# Shaping a nanobody against a viral glutaredoxin domain

The surface this nanobody covers is a largely nonpolar patch of helix and neighbouring loops on a glutaredoxin domain-containing protein from unclassified Caudoviricetes.

Target sequence: MGHENVSFTIIRGTFECKFCDKAASLLEQKGVPFETIKLGMADLVMKQAELKHPTVPMIMHGARFIGGSTELEAYLN

Starting nanobody: EVQLVESGGGLVQPGGSLRLSCAASDYTVTFYFRGWYRQAPGKGREFVAAIFSDGRTEYADSVKGRFTISRDNSKNTVYLQMNSLRAEDTAVYYCAAVDPSSLYYTYWGQGTQVTVSS

The two are predicted to dock like this:
């Protein structure tokens, strides 16, 4: 069995972010693998525009955009 | 709700100058980040310049030495002084502002056209 190519990614800035922390906690509680990508503001703003999601975090499951922490919570149930 | 309004675009000859303005509608909001981006026809949006709440600035390599970002906090307005303009600077210029108190929500203006042509 090859490595799972469908994992979660939390995209966030470098600043303190309660909802980013919440998203990480939800994934940890479910025992699923995930990575966190911290972007500088210029790049973060661009990623928000690309995904049409104007807040943080922005959460991916593989190539699929899930949304923010609220959408992740619904997705994991 | 915050609205951002860009102004100052227009038609200018190569080598010329323009100053863009981006005014925020709510003078009481302190933004963490104010940035300028641009998008040429058929291309993706790209970063140009930014100023942070602490006054630190960042510039894309392609505009360093030619463009200067500044601000007037009393009017909650940022400016982009564009000197030595080139044809490749032709684009719609958008301002962006990030409000740290609203989940780092990013606001965008509607854009202002800059055309550098002889």
């Amino acid at each position: 069995m090859g490595h799972e190519n469908v994992s979660f990614t939390i995209i966030r800035g470098t600043f303190e972010c309660k909802f980013c922390d919440k998203a990480a906690s939800l994934l940890e509680q479910k025992g699923v693998p995930f990575e966190t990508i911290k972007l500088g503001m210029a790049d973060l703003v661009m990623k928000q525009a690309e995904l049409k999601h104007p807040t943080v975090p922005m959460i991916m499951h593989g190539a699929r955009f899930i949304g923010g922490s609220t959408e992740l919570e619904a997705y994991l149930n | 709700e915050v609205q951002l309004v860009e102004s100052g675009g227009g038609l200018v000859q190569p080598g010329g100058s323009l100053r863009l303005s981006c005014a925020a509608s709510d003078y009481t909001v302190t933004f963490y980040f104010r940035g300028w981006y641009r998008q040429a026809p058929g291309k993706g949006r790209e970063f140009v310049a930014a100023i942070f709440s602490d006054g630190r600035t960042e510039y894309a390599d392609s505009v360093k030495g030619r463009f200067t970002i500044s601000r007037d906090n009393s009017k909650n307005t940022v400016y982009l002084q564009m000197n030595s303009l080139r044809a490749e600077d032709t684009a719609v210029y958008y301002c962006a502002a990030v409000d740290p108190s609203s989940l780092y929500y990013t606001y965008w203006g509607q854009g202002t056209q800059v055309t550098v042509s002889s």

Residues are numbered sequentially along each chain, not by an antibody convention. All structures and outcomes here come from computer prediction rather than measurement.

At the start, the binder's CDR1, CDR2 and framework meet the target's helical stretch from Met41 to Ala49. Its CDR3 also reaches target Phe15, Phe19, Pro54 and Thr55. Each mutant is made from, and compared with, the best design so far.

## Mutant 1

Changing leucine 103 to glycine in CDR3 is predicted to be neutral. The binder loses its side-chain contact with target Phe19 but gains backbone hydrogen bonds, from Gly103 to target Val56 and from Tyr104 to target Gln48. These may offset the loss, or the leucine may contribute little. The starting design stays.

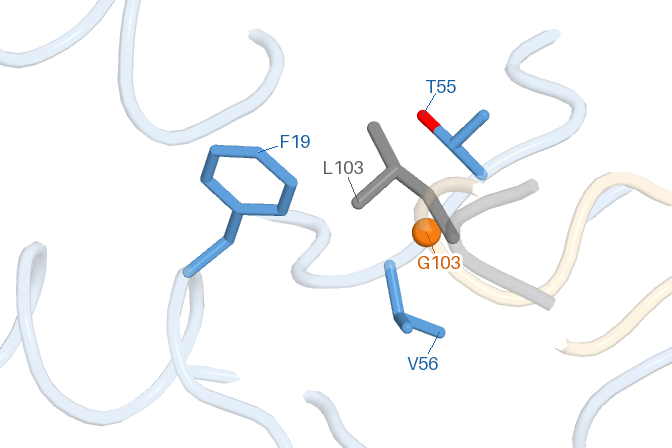
Leucine 103 to glycine near target Phe19, Thr55 and Val56, with the old side chain gray, the new one orange and target residues blue. Here and below, any dashes link polar atoms that lie close in one sampled model; the discussion ignores those that don't recur across predictions.

## Mutant 2

Leucine 103 to tyrosine and tyrosine 105 to lysine together have no appreciable predicted effect. Tyr103 finds no lasting contact, while Lys105 lies against target Pro54 and Thr55 as the tyrosine did. Lysine's long hydrocarbon stem plausibly stands in for the ring. Neither substitution is kept.

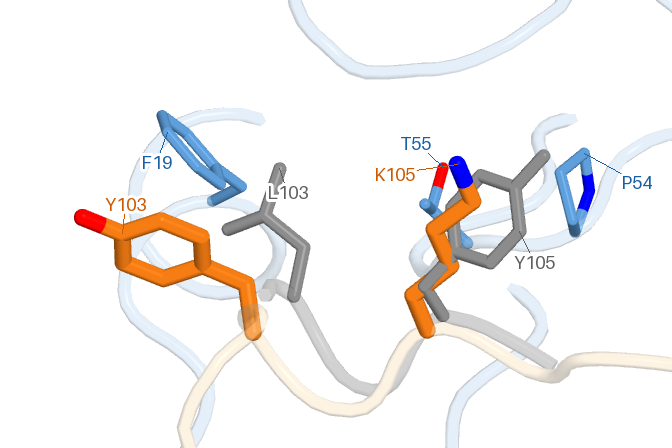
Leucine 103 to tyrosine and tyrosine 105 to lysine, with target Phe19, Pro54 and Thr55.

## Mutant 3

For leucine 103 to glutamate, the prediction is neutral. Glutamate still rests against target Phe19. That a charged residue serves about as well suggests a partly exposed position. Leucine remains.

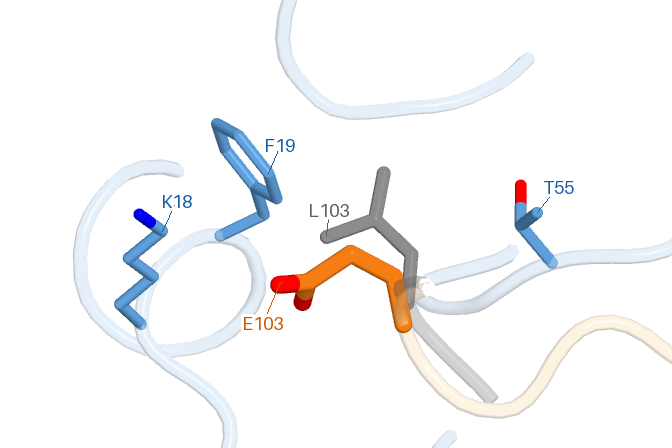
Leucine 103 to glutamate, with target Lys18, Phe19 and Thr55.

## Mutant 4

The predicted effect of tyrosine 105 to asparagine is negative. Tyrosine covers target Pro54 and Thr55, whereas the short, polar asparagine only grazes them. A new backbone hydrogen bond between binder Leu103 and target Val56 apparently cannot make up for the lost packing, and the mutant is dropped.

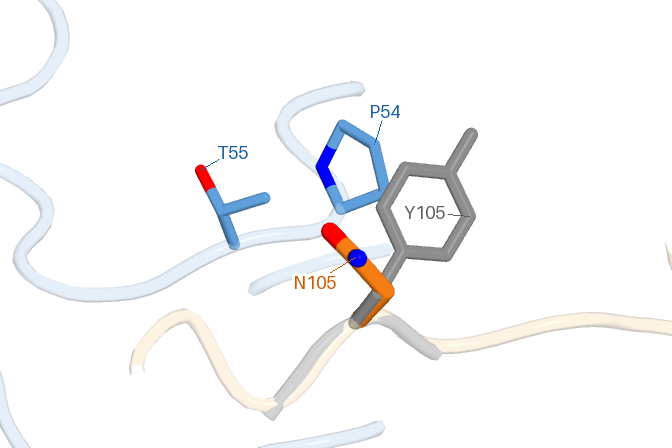
Tyrosine 105 to asparagine, with target Pro54 and Thr55.

## Mutant 5

Tyrosine 104 to phenylalanine is predicted to be neutral. Either ring sits against target Phe15, so the hydroxyl seems dispensable in this design. Tyrosine is retained.

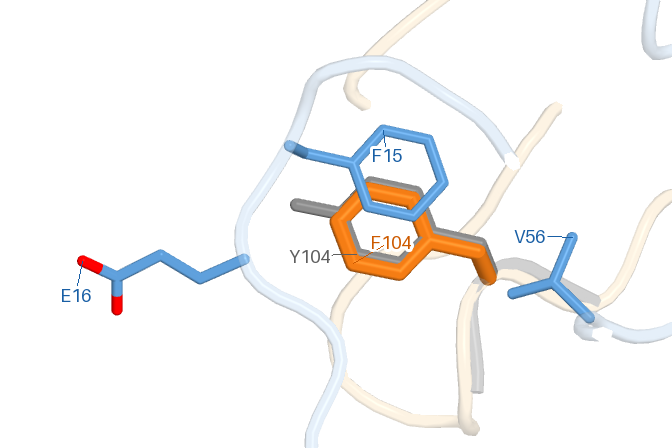
Tyrosine 104 to phenylalanine, with target Phe15, Glu16 and Val56.

## Mutant 6

Changing serine 102 to threonine leaves the prediction essentially unchanged. Both CDR3 residues merely brush target Thr55. Backbone hydrogen bonds appear from binder Leu103 to target Val56 and from binder Tyr104 to target Gln48, but bring no evident gain. The substitution is not adopted.

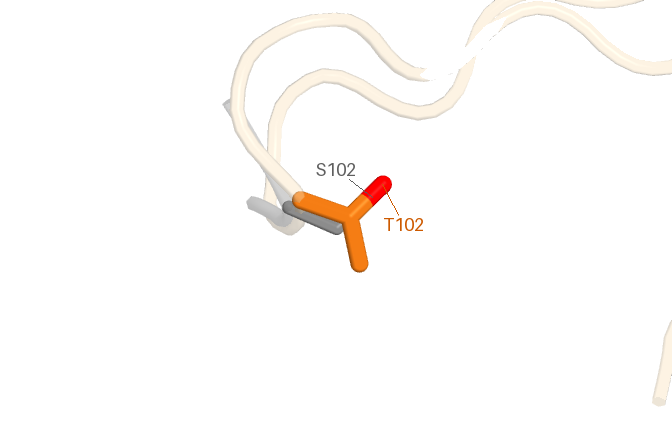
Serine 102 to threonine, with no target residue near enough to be drawn.

## Mutant 7

With tyrosine 32 to lysine in CDR1 and valine 98 to tyrosine in CDR3, the predicted effect is strongly negative. Both original residues touch target Met41, and the mutant cannot be placed reliably on the target. A charge beside methionine or crowding by the new ring could be responsible. The pair is discarded.

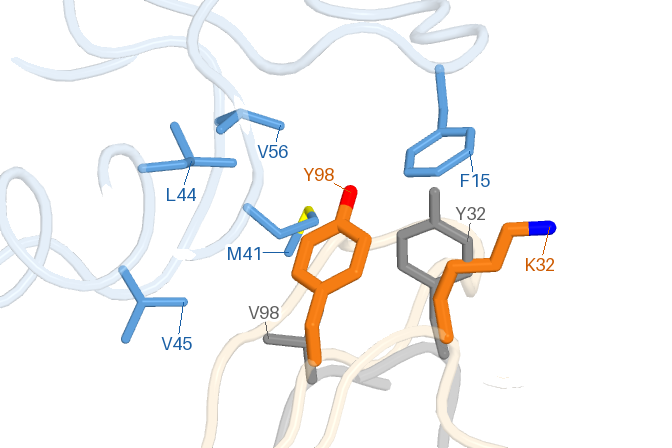
Tyrosine 32 to lysine and valine 98 to tyrosine, with target Phe15, Met41, Leu44, Val45 and Val56.

## Mutant 8

Tyrosine 105 to tryptophan, combined with threonine 106 to serine, is predicted to be highly deleterious. Originally, Tyr105 covers target Pro54 and Thr55, while Thr106 touches target Val45 and hydrogen-bonds to Gln48 and the Pro54 backbone. The mutant has no dependable binding arrangement. Tryptophan may be too bulky, but its effect cannot be separated from serine's. Neither is kept.

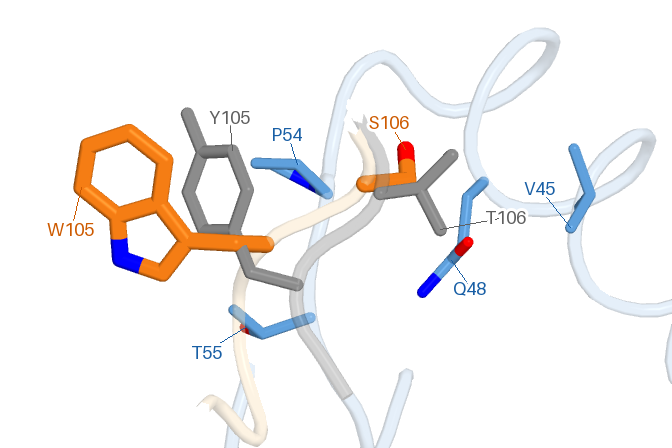
Tyrosine 105 to tryptophan and threonine 106 to serine, overlaid on the earlier design's pose, with target Val45, Gln48, Pro54 and Thr55.

## Mutant 9

The predicted effect of serine 102 to proline is positive. Serine only skims target Thr55, but proline settles against target Phe19, and binder Tyr104 now reaches target Val56. The backbone hydrogen bonds of mutant 6 also return. Since they brought no gain there, the benefit probably comes from the added nonpolar packing and a stiffer loop. This becomes the best design so far, and Pro102 is carried forward.

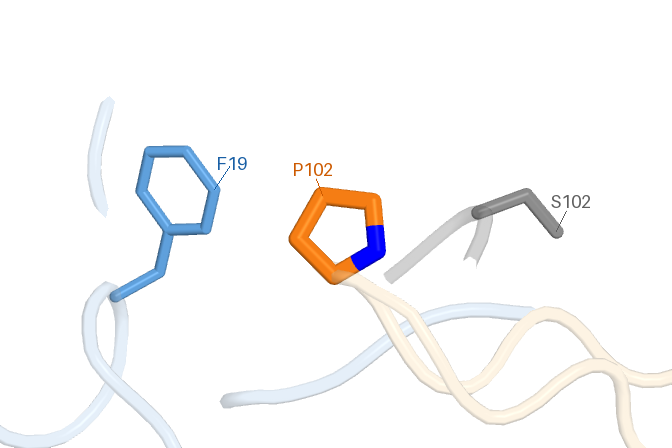
Serine 102 to proline beside target Phe19, with the old binder overlaid on the new pose.

## Mutant 10

Tyrosine 32 to leucine is neutral in the prediction. Leucine preserves the contact with target Met41, suggesting that nonpolar bulk suffices without a ring. Binder Tyr104 gains a hydrogen bond to the backbone of target Glu16, without clear benefit. Tyr32 stays.

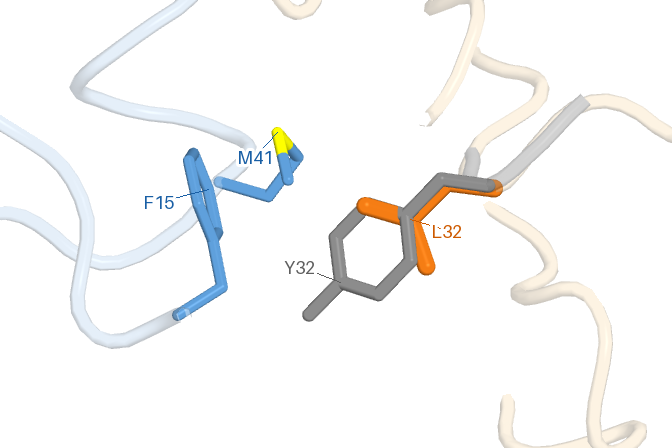
Tyrosine 32 to leucine, with target Phe15 and Met41.

## Mutant 11

Together, leucine 103 to histidine and tyrosine 105 to asparagine have a large negative predicted effect. His103 keeps target Phe19 but loses Thr55 and the backbone bond to Val56. Asn105 hardly reaches target Pro54 and Thr55, and binder Tyr104 loses its bond to target Gln48, although binder Thr106 gains packing against Pro54. Asparagine was unfavorable alone, so it probably explains part of the decline. Both are rejected.

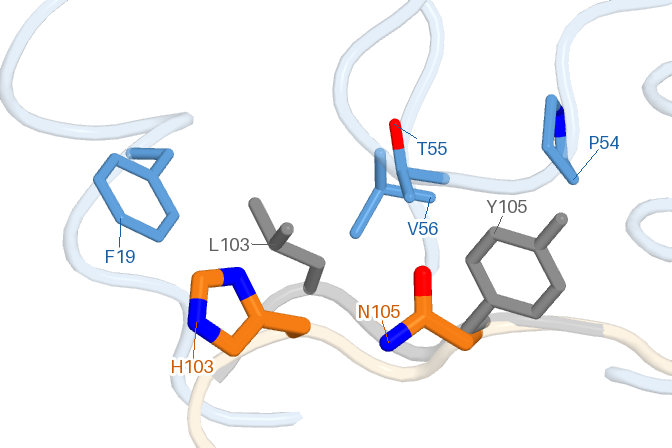
Leucine 103 to histidine and tyrosine 105 to asparagine, with target Phe19, Pro54, Thr55 and Val56.

## Mutant 12

Alanine 96 to lysine with leucine 103 to glutamine is predicted to be severely deleterious. Ala96, at the base of CDR3, lightly touches target Val45, and Leu103 meets target Phe19, Thr55 and Val56. No reliable complex emerges for the mutant. Given the earlier tolerance at 103, a long, charged residue at 96 is the likelier, though unproven, cause. The pair is dropped.

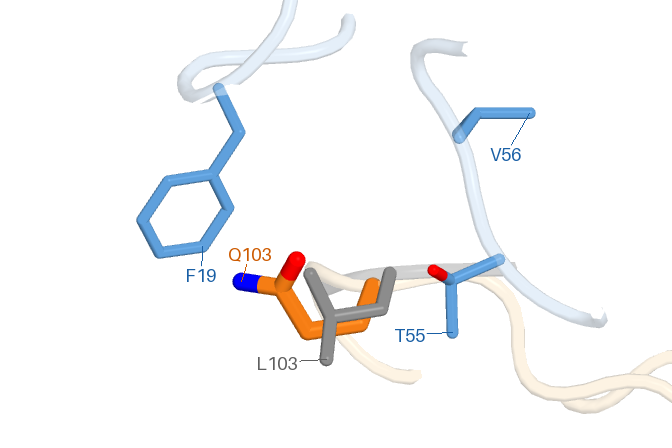
Leucine 103 to glutamine, overlaid on the earlier design's pose, with target Phe19, Thr55 and Val56.

## Mutant 13

For tyrosine 104 to valine, the predicted effect is strongly negative. Valine still touches target Phe15 and Val56 and keeps the backbone bond to Gln48, so the contacts alone do not explain the drop. A small, branched side chain may fit poorly where a flat ring lay. Tyrosine stays.

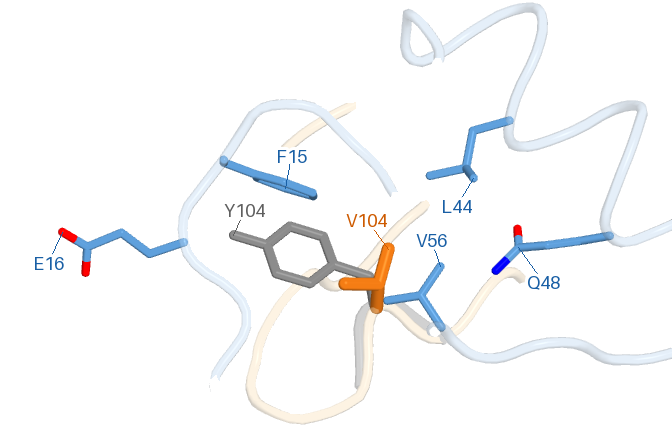
Tyrosine 104 to valine, with target Phe15, Glu16, Leu44, Gln48 and Val56.

## Mutant 14

Leucine 103 to tyrosine plus threonine 106 to glycine is predicted to be deleterious. Tyr103 loses target Thr55 but keeps Phe19 and the Val56 bond. Gly106 gives up target Val45 and Gln48, retaining only the backbone bond to Pro54. Packing along the target helix shifts, with gains for binder Tyr37, Val98 and Trp108 and a loss for Phe33. Glycine may loosen the loop, though it is not tested alone. Neither substitution is kept.

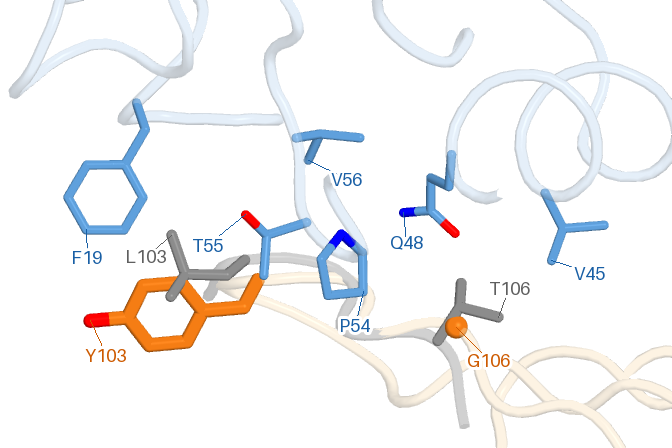
Leucine 103 to tyrosine and threonine 106 to glycine, with target Phe19, Val45, Gln48, Pro54, Thr55 and Val56.

## Mutant 15

Changing tyrosine 104 to glycine has a negative predicted effect. The backbone bond to target Gln48 survives, but packing against Phe15 and Val56 disappears, which supports a role for the ring. Why glycine costs less than valine is unclear from the contacts. The substitution is discarded.

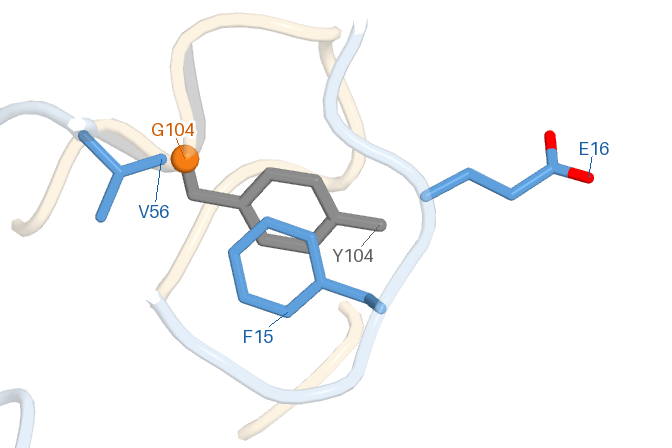
Tyrosine 104 to glycine, with target Phe15, Glu16 and Val56.

## Mutant 16

Leucine 103 to glycine, now alongside Pro102, is predicted to be neutral. Side-chain contacts with target Phe19 and Thr55 vanish, while the backbone bond to Val56 persists. The side chain appears to add little, and the best design so far is unchanged.

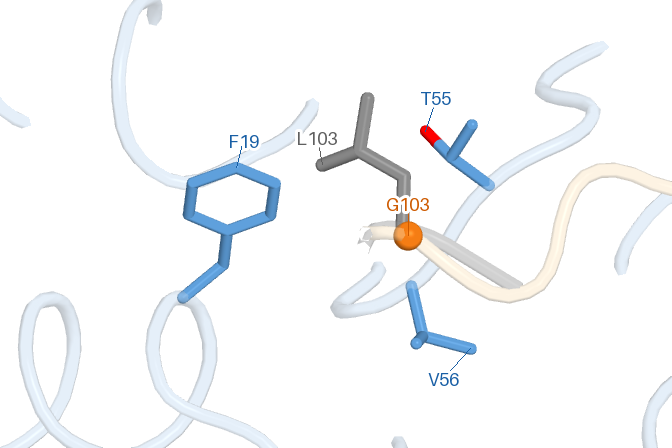
Leucine 103 to glycine, with target Phe19, Thr55 and Val56.

## Mutant 17

With tyrosine 32 to methionine and tyrosine 104 to histidine, the predicted effect is negative. Met32 contacts target Phe15 instead of Met41. His104 still meets target Phe15 and Val56 but loses the backbone bond to Gln48. Its smaller, more polar ring may suit this spot less well, although either substitution could contribute. Both tyrosines remain.

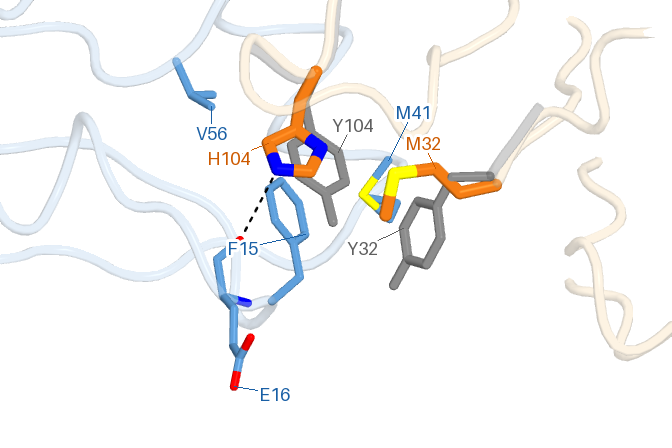
Tyrosine 32 to methionine and tyrosine 104 to histidine, with target Phe15, Glu16, Met41 and Val56.

## Mutant 18

Phenylalanine 33 to leucine in CDR1 and glutamate 58 to methionine in CDR2 are jointly predicted to be highly deleterious. Phe33 spans target Met41, Ala42 and Val45, whereas Glu58 only grazes Ala42. The mutant's placement is too uncertain to interpret. Losing the central ring is a plausible cause, but it is not isolated. Neither is adopted.

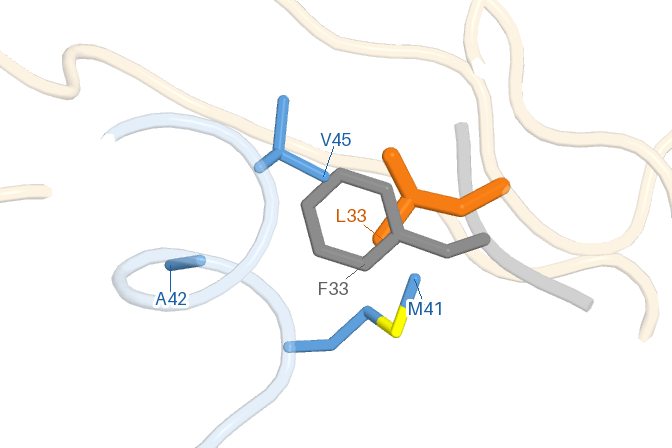
Phenylalanine 33 to leucine, with target Met41, Ala42 and Val45.

## Mutant 19

Proline 100 to aspartate with threonine 106 to alanine is predicted to be beneficial. Neither residue at 100 makes lasting contact with the target. Ala106 gives up target Val45 and Gln48 but keeps the backbone bond to Pro54. Binder Tyr104 gains a hydrogen bond to the backbone of target Glu16, and binder Trp108 reaches target Met46. Similar gains appeared separately in mutants that did not improve, so neither these contacts nor either substitution can take clear credit. Both substitutions are carried forward.

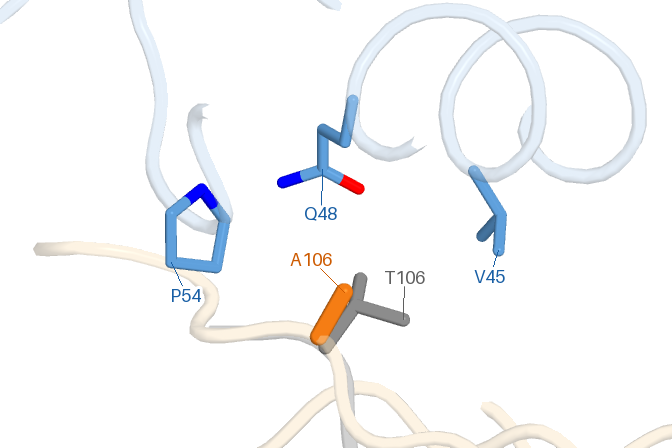
Threonine 106 to alanine, with target Val45, Gln48 and Pro54.

## What this target wants from a binder

The best design overall is mutant 19, which carries Asp100, Pro102 and Ala106. Its modelled interface is confident, and it is predicted to be a large improvement on the start.

Final nanobody: EVQLVESGGGLVQPGGSLRLSCAASDYTVTFYFRGWYRQAPGKGREFVAAIFSDGRTEYADSVKGRFTISRDNSKNTVYLQMNSLRAEDTAVYYCAAVDDSPLYYAYWGQGTQVTVSS

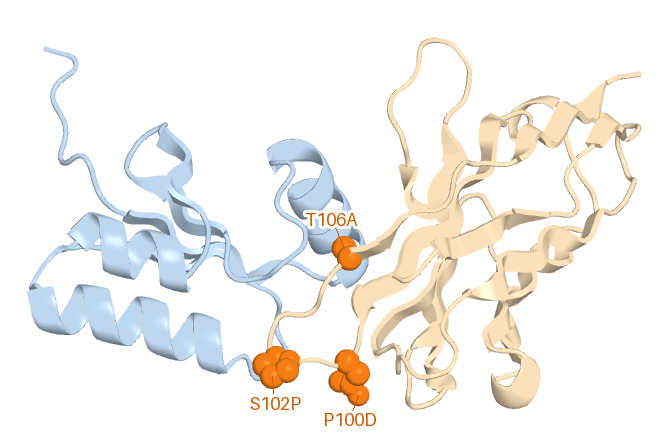
The whole final complex, with the target pale blue, the binder pale orange and the side chains that differ from the start as orange spheres.

The predictions favor a nonpolar cover for the target helix. Binder Tyr32, Phe33, Phe52 and Val98 surround target Met41, with leucine also tolerated at 32. Framework Tyr37, Arg45, Phe47 and Trp108 meet target Ala42 through Ala49, though they are never varied.

In CDR3, the predictions favor proline at 102 against target Lys18 and Phe19, and tyrosine or perhaps phenylalanine at 104 against target Phe15 and Val56. Position 105 appears to need enough length to cover target Pro54 and Thr55. Binder positions 103 and 106 make backbone bonds to target Val56 and Pro54, respectively. The side chain at 103 is permissive, while alanine at 106 is favored in combination with Asp100.

The predictions argue against valine or glycine at binder position 104 and asparagine at 105. With less certainty, because the evidence comes from paired substitutions, they also discourage replacing binder Phe33 or adding charge or bulk beside the target helix.